User: The target is the PRC barrel domain of ribosome maturation factor RimM from Prochlorococcus marinus: EGEFHLLDLVGLEARLQAEGPAIGHVIDLTTAGNDLLEIELLTGRRVLVPFVEAIVPEVQLNQGWLRLTPPPGL

The starting antibody Fv, with heavy (HC) and light (LC) chains each numbered sequentially: VH: QVQLVQSGAEVKKPGASVKVSCKASGYSFIDSIFHWVRQAPGQGLEWMGKIIIEKNYIKYAPRLQDRVTMTRDTSTSTVYMELSSLRSEDTAVYYCARQEYDEPDKEYWGQGTTVTVSS VL: DVVMTQSPLSLPVTLGQPASISCKSSQSLQEIFGVTGLNWFQQRPGQSPRRLIYEVSKRDSGVPDRFSGSGSGTDFTLKISRVEAEDVGVYYCMQGNQAPGTFGQGTRLEIK

A model of the two together, with the target as the first chain:
């Protein structure tokens, strides 16, 4: 079940606020062991983000985005 | 050595469409992100959108999204930008630019394609 | 959209002297996972743009070390420590922190 939902994540916009602009998008998900989202920031830099509620508190598949709360210093 | 070669200059009438090509050589095409940027005469730069080749992920500038289409052909290592319903304000030089995921310190630009929209 | 405002718009400089270009954003460019998407480009007369600086202060491969970038929040600066004849052109800042990416209006650097 989670693998099917996780494949739907590729292409979602990443946002800091639900009604804010895109700051990047999801390009991949690694599910072996710990789930990590690969996010491409608009500058082209790729970062690995733990797929946990503390960092990804909201996912809106129907609207095409997810919300990130990056920890300080990441 | 990376090269981006764009198609030649075009003259179009208002209401027509134009399709500009950008052929890449030198590196793996599949690992590339391409941007399209335009520059009206005597003006600055305007970002039009990007395409990520491996995932075929495309993001358009909102002002243009109803008129712009970006595509890729991996067999010829070529990206395309098509702009429809042309207006005189679309007269500009259109550039493609290429980035690679693993080399953030390198960005390559095509030579530019002049599109003139006149009645 | 984030508006990027450059000053000065015209910058006459004597060869061998330093030059400084300011870029201000209409919104703070927040660091996201250690990345602030503020870039600087150079466009020599008759040529395509060339990126000089990415992520505020990082030089692209092949860019001379006389070019440096700095800043944070809303205030960013490109410096050229010793201007050379080949530096003539228009310089643009650009933010890629949030969509759509936006450029400053440009600063024309000329040798006086």
């Amino acid at each position: 079940e989670g693998e099917f939902h996780l494949l739907d994540l590729v292409g979602l916009e990443a946002r800091l606020q639900a009604e804010g602009p895109a700051i990047g998008h999801v390009i991949d998900l690694t599910t072996a062991g710990n789930d990590l989202l690969e996010i491409e920031l608009l500058t082209g830099r790729r970062v690995l983000v733990p797929f946990v509620e503390a960092i990804v508190p909201e996912v809106q598949l129907n609207q095409g985005w997810l919300r990130l709360t990056p920890p300080p210093g990441l | 050595q990376v090269q981006l070669v764009q198609s030649g200059a075009e003259v179009k009438k208002p209401g027509a469409s134009v399709k500009v090509s950008c052929k890449a050589s030198g590196y793996s095409f599949i690992d590339s992100i391409f941007h399209w940027v335009r520059q009206a005469p005597g003006q600055g730069l305007e970002w039009m959108g990007k395409i990520i080749i491996e995932k075929n992920y495309i993001k358009y500038a909102p002002r243009l999204q109803d008129r712009v289409t970006m595509t890729r052909d991996t067999s010829t290592s070529t990206v395309y930008m098509e702009l429809s319903s042309l207006r005189s304000e679309d007269t500009a030089v259109y550039y493609c630019a290429r980035q690679e995921y693993d080399e953030p310190d390198k960005e390559y630009w095509g030579q530019g394609t002049t599109v003139t929209v006149s009645s | 959209d984030v508006v990027m405002t450059q000053s000065p718009l015209s910058l006459p400089v004597t060869l061998g002297q330093p030059a400084s270009i300011s870029c201000k954003s209409s919104q703070s460019l927040q660091e996201i996972f250690g990345v602030t998407g503020l870039n600087w480009f150079q466009q020599r007369p008759g040529q395509s743009p060339r990126r000089l600086i990415y992520e505020v202060s990082k030089r692209d491969s092949g860019v001379p070390d006389r070019f440096s970038g700095s800043g944070s929040g809303t205030d960013f600066t490109l410096k050229i420590s010793r201007v050379e004849a080949e530096d003539v052109g228009v310089y643009y800042c650009m933010q890629g922190n949030q969509a759509p990416g936006t450029f400053g209006q440009g600063t024309r650097l000329e040798i006086k």

All structures and binding outcomes here are computer predictions, not measurements.

The first candidate combines LC G34Y and E55Y. LC Gly34 shares a backbone hydrogen bond with target Leu74, and LC Glu55 forms a salt bridge with target Arg45. True or false: these changes would cost some binding.

Reply: True, predicted binding falls sharply, so the starting design remains the baseline. No reliable bound structure emerges. Crowding at the glycine site or loss of the charge pair could be responsible.

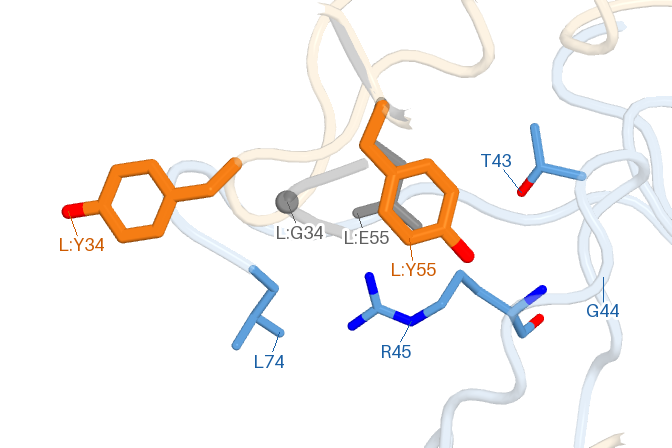
LC G34Y and E55Y overlaid on the baseline pose near target Leu74 and Arg45, with old side chains gray, new ones orange and target residues blue. These views use one predicted model apiece and draw its polar contacts as dashes; some don't hold up in repeat predictions, and the text doesn't count them.

User: HC Tyr57 rests against target Gly11 and His25. Suppose HC Y57I were present. Would the antibody become a poorer binder?

Reply: No, it is predicted to be a better one, and this becomes the baseline. HC Ile57 keeps both contacts and adds target Ile27, which probably suits a branched, nonpolar neighbor. Other contacts rearrange too, including a new salt bridge between HC Glu54 and target Arg46.

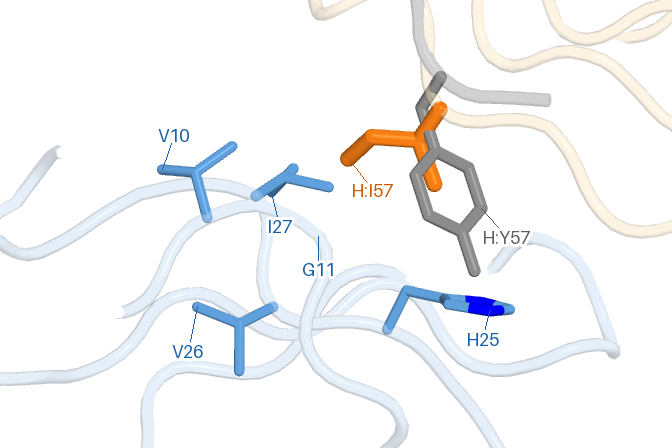
HC Y57I beside target Gly11, His25 and Ile27.

User: LC Glu55 lies against target Arg45 and pairs with its charge. What is the expected affinity change for LC E55Y alone?

Reply: A large decrease, so the baseline stands. There is no dependable pose to inspect, but neutral, bulky tyrosine is likely a poor substitute for an acid facing that arginine.

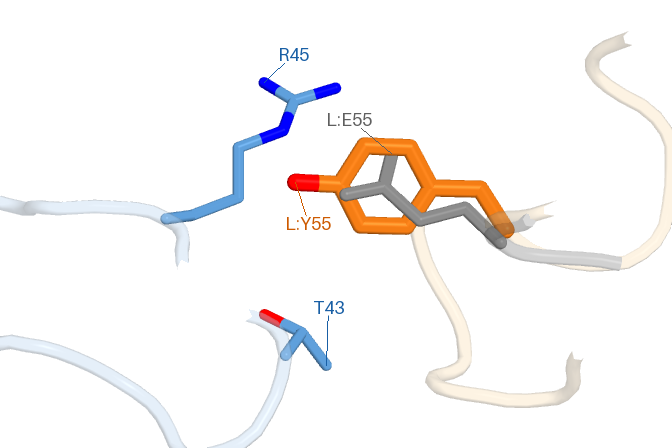
LC E55Y overlaid on the baseline pose near target Thr43 and Arg45.

User: HC Tyr101 contacts target Arg46, while LC Asn97 grazes target Ile23 and Leu42. Is it true that HC Y101W with LC N97L would leave binding unaffected?

Reply: No, predicted binding rises, and both changes join the baseline. HC Trp101 still meets target Arg46, and LC Leu97 settles against target Ile23. A broader ring beside the arginine or the new hydrophobic pairing could help, but this candidate cannot separate them.

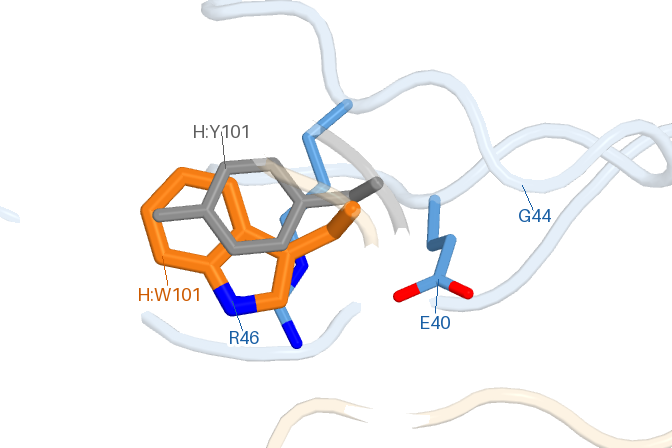
HC Y101W near target Glu40, Gly44 and Arg46.

User: HC Lys59 forms a salt bridge with target Glu13 and touches target Ala22 and His25. Tell me what HC K59N does to affinity.

Reply: It leaves predicted affinity about unchanged, and the baseline keeps lysine. Asparagine retains only the contact with target His25, while HC Lys50 gains hydrogen bonds to the backbone of target Leu41 and Leu42. Either these compensate or the bridge contributes little.

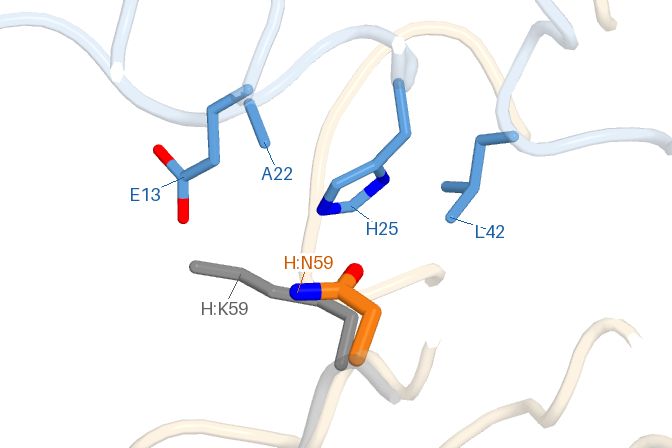
HC K59N near target Glu13, Ala22 and His25.

User: HC Ser32 has no lasting target contact, and HC Trp101 leans on target Arg46. With HC S32A and W101R, would you call the result a stronger or weaker binder?

Reply: Weaker, by prediction, so neither is kept. HC Ala32 makes no steady contact either. HC Arg101 bridges to target Glu38 but sits against positively charged target Arg46, which loses its bridge to HC Glu54. Repulsion might contribute, as might an indirect effect of the alanine on its loop.

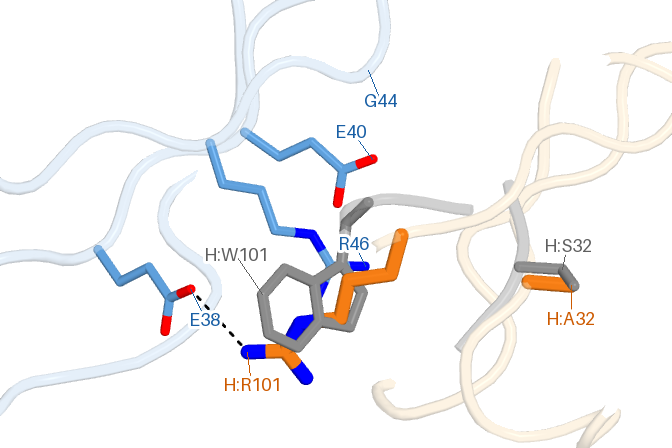
HC S32A and W101R, with target Glu38, Glu40 and Arg46.

User: LC Ile32 nestles among target Leu16, Leu41 and Pro70, and LC Gly37 just reaches target Thr43. True or false: LC I32G with G37S would cost some binding.

Reply: True, modelled binding drops, and the baseline holds. LC Gly32 only brushes target Pro70, while LC Ser37 remains marginal at target Thr43. Removing a side chain from a hydrophobic patch seems the likelier cause, though neither change is isolated.

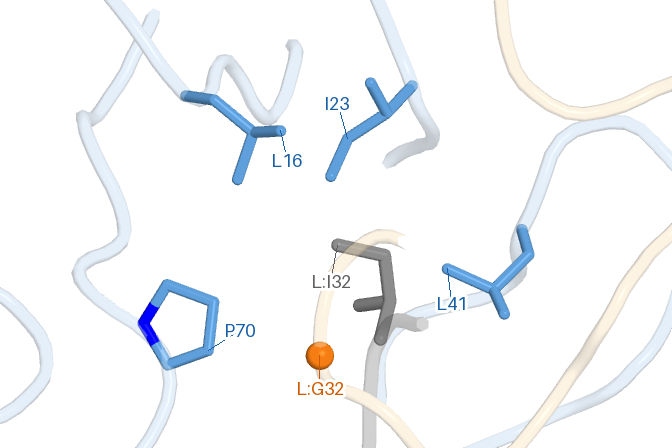
LC I32G among target Leu16, Ile23, Leu41 and Pro70.

User: LC Leu97 sits against target Ile23. Suppose LC L97G were present. Would that make a poorer binder?

Reply: No, it is predicted to be about as good as before, and leucine stays. Glycine skims target Ala22, Ile23, Leu42 and Thr43. LC Ile32 takes up the contact with target Ile23, which may cover for the missing side chain.

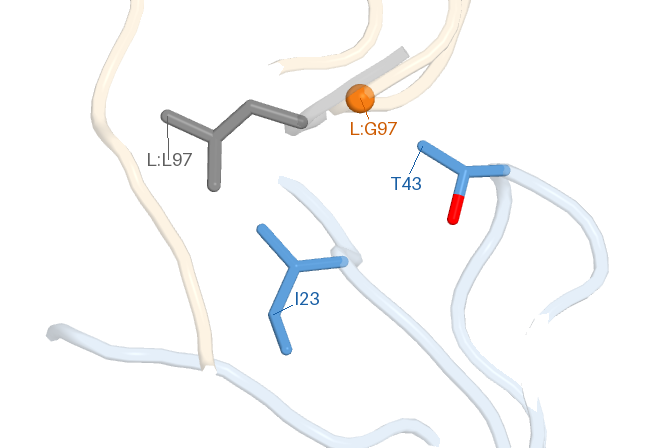
LC L97G near target Ile23 and Thr43.

User: HC Ile52 touches target Ile27 and Glu40. What affinity change is expected for HC I52N?

Reply: A large predicted increase, making this candidate the baseline. HC Asn52 lies against target Glu40 and hydrogen-bonds to it. HC Lys50 gains a salt bridge to the same glutamate, and HC His35 meets target Thr43. An amide probably accommodates the carboxylate better than isoleucine, whose side chain cannot donate a hydrogen bond.

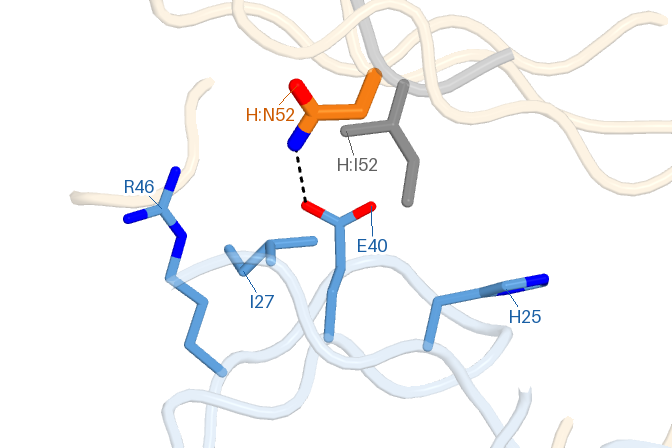
HC I52N near target His25, Ile27 and Glu40.

User: LC Ile32 now contacts target Leu16, Ile23, Leu41 and Pro70. Is it true that LC I32R would leave binding unaffected?

Reply: No, computed binding drops steeply, so isoleucine stays. Arginine makes only glancing contact with target Pro70 and Leu74, and the antibody shifts on the target. Together with the glycine candidate, this suggests that the patch needs nonpolar bulk.

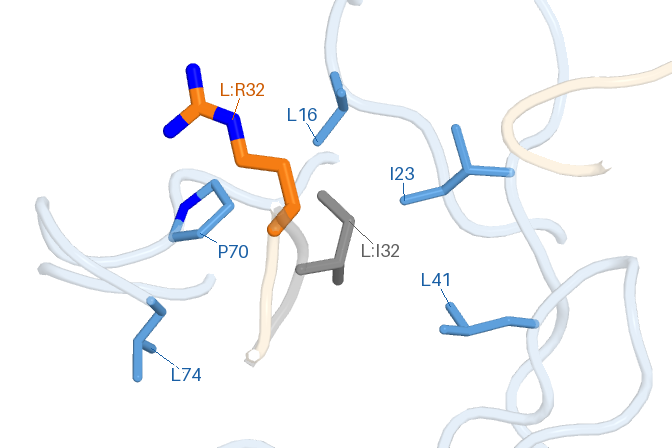
LC I32R with target Leu16, Ile23, Leu41, Pro70 and Leu74.

User: HC Asn52 hydrogen-bonds to target Glu40, and LC Glu31 lightly touches target Gly73 and Leu74. Tell me what HC N52V plus LC E31W does to affinity.

Reply: The pair greatly lowers predicted affinity and is set aside. No trustworthy pose is available to show new contacts. Valine cannot supply the side-chain hydrogen bond, consistent with isoleucine's poorer showing there, but the tryptophan could also disturb its own loop.

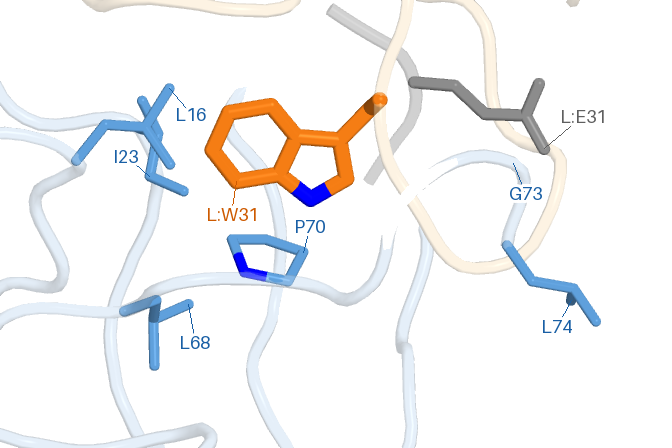
LC E31W overlaid on the baseline pose near target Pro70, Gly73 and Leu74.

User: HC Ile33 also rests on target Glu40. If HC I33N were made, would the binder be stronger or weaker?

Reply: Neither; predicted binding is comparable, and the baseline stands. HC Asn33 hydrogen-bonds to target Glu40, but HC Asn52 loses its packing there and HC Lys55 loses its bridge to target Asp28. The gains and losses may cancel, especially as the glutamate already has polar partners.

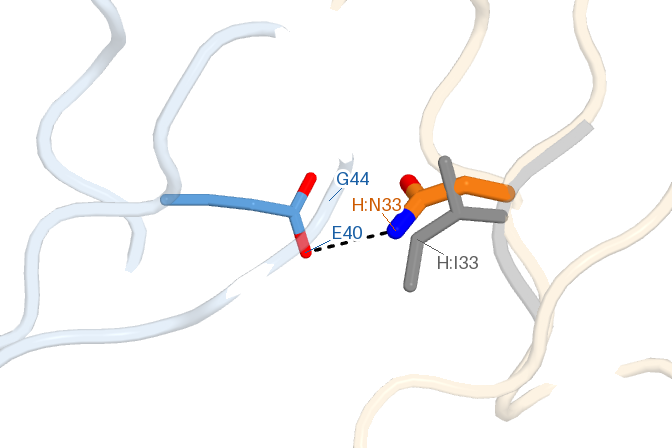
HC I33N beside target Glu40 and Gly44.

User: HC Lys55 touches target Ile27 and pairs with target Asp28, while HC Pro104 scarcely reaches target Arg45. True or false: HC K55Y with P104E would cost some binding.

Reply: True, binding is predicted to weaken, and neither is adopted. HC Tyr55 keeps the contact with target Ile27 but has no salt bridge, and HC Ile57 loses its hold on that isoleucine. HC Glu104 gains a bridge to target Arg45. The losses may outweigh it, though the individual effects are unresolved.

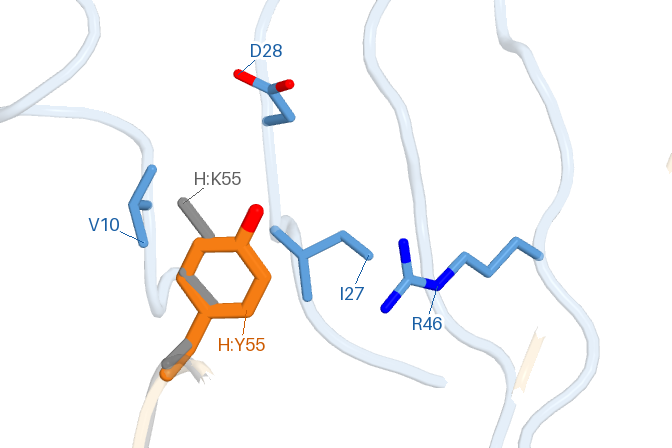
HC K55Y near target Ile27 and Asp28.

User: HC Trp101 still lies against target Arg46. Suppose HC W101R were present on its own. Would this be a poorer binder?

Reply: No, it is expected to bind about as well, and tryptophan stays. Arginine contacts target Arg46 despite their like charges, perhaps helped by a new bridge from HC Asp102 to that residue. The earlier loss could therefore reflect HC S32A or the different baseline.

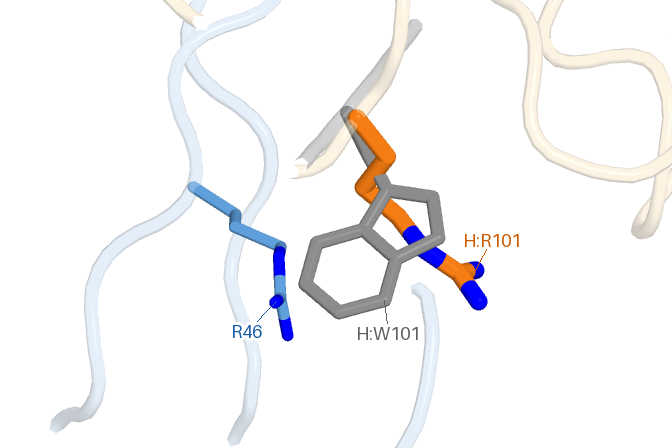
HC W101R beside target Arg46.

User: LC Phe33 sits among target Val47, Val49, Pro50, Ile55, Pro70 and Pro71. Is it true that LC F33Y would leave binding unaffected?

Reply: Yes, predicted binding is essentially unaffected, and phenylalanine remains. Tyrosine keeps most contacts, trading target Pro50 and Ile55 for target Leu74. The shared aromatic ring probably does most of the work.

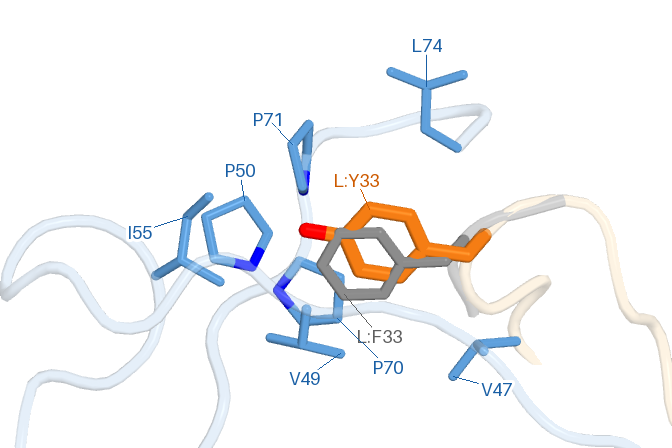
LC F33Y among target Val47, Val49, Pro70, Pro71 and Leu74.

User: Which candidate is best overall, and what does this target want?

Reply: The one carrying HC I52N, Y57I and Y101W with LC N97L, which is predicted to bind far better than the starting design: VH: QVQLVQSGAEVKKPGASVKVSCKASGYSFIDSIFHWVRQAPGQGLEWMGKINIEKNIIKYAPRLQDRVTMTRDTSTSTVYMELSSLRSEDTAVYYCARQEWDEPDKEYWGQGTTVTVSS VL: DVVMTQSPLSLPVTLGQPASISCKSSQSLQEIFGVTGLNWFQQRPGQSPRRLIYEVSKRDSGVPDRFSGSGSGTDFTLKISRVEAEDVGVYYCMQGLQAPGTFGQGTRLEIK

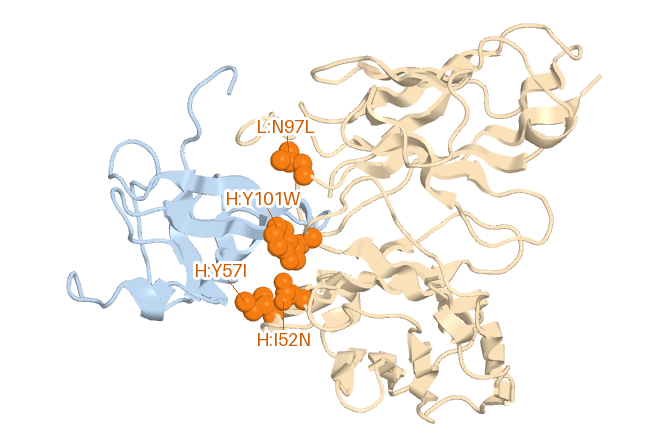
The final complex, with the target pale blue, the antibody pale orange and side chains that differ from the start as orange spheres.

The predictions favor a small hydrogen-bond donor at HC 52 facing target Glu40, and an acid at LC 55 facing target Arg45. They favor branched, nonpolar side chains at HC 57 beside target Ile27 and at LC 32 among target Leu16, Ile23, Leu41 and Pro70. Either phenylalanine or tyrosine suits the broad hydrophobic contact at LC 33. Lysine at HC 55 near target Asp28 looks useful, on evidence from a paired change only.

HC 33, HC 59, HC 101 and LC 97 each tolerate the single change tried. The clearest things to avoid, by prediction, are arginine at LC 32, tyrosine at LC 55 and a nonpolar side chain at HC 52.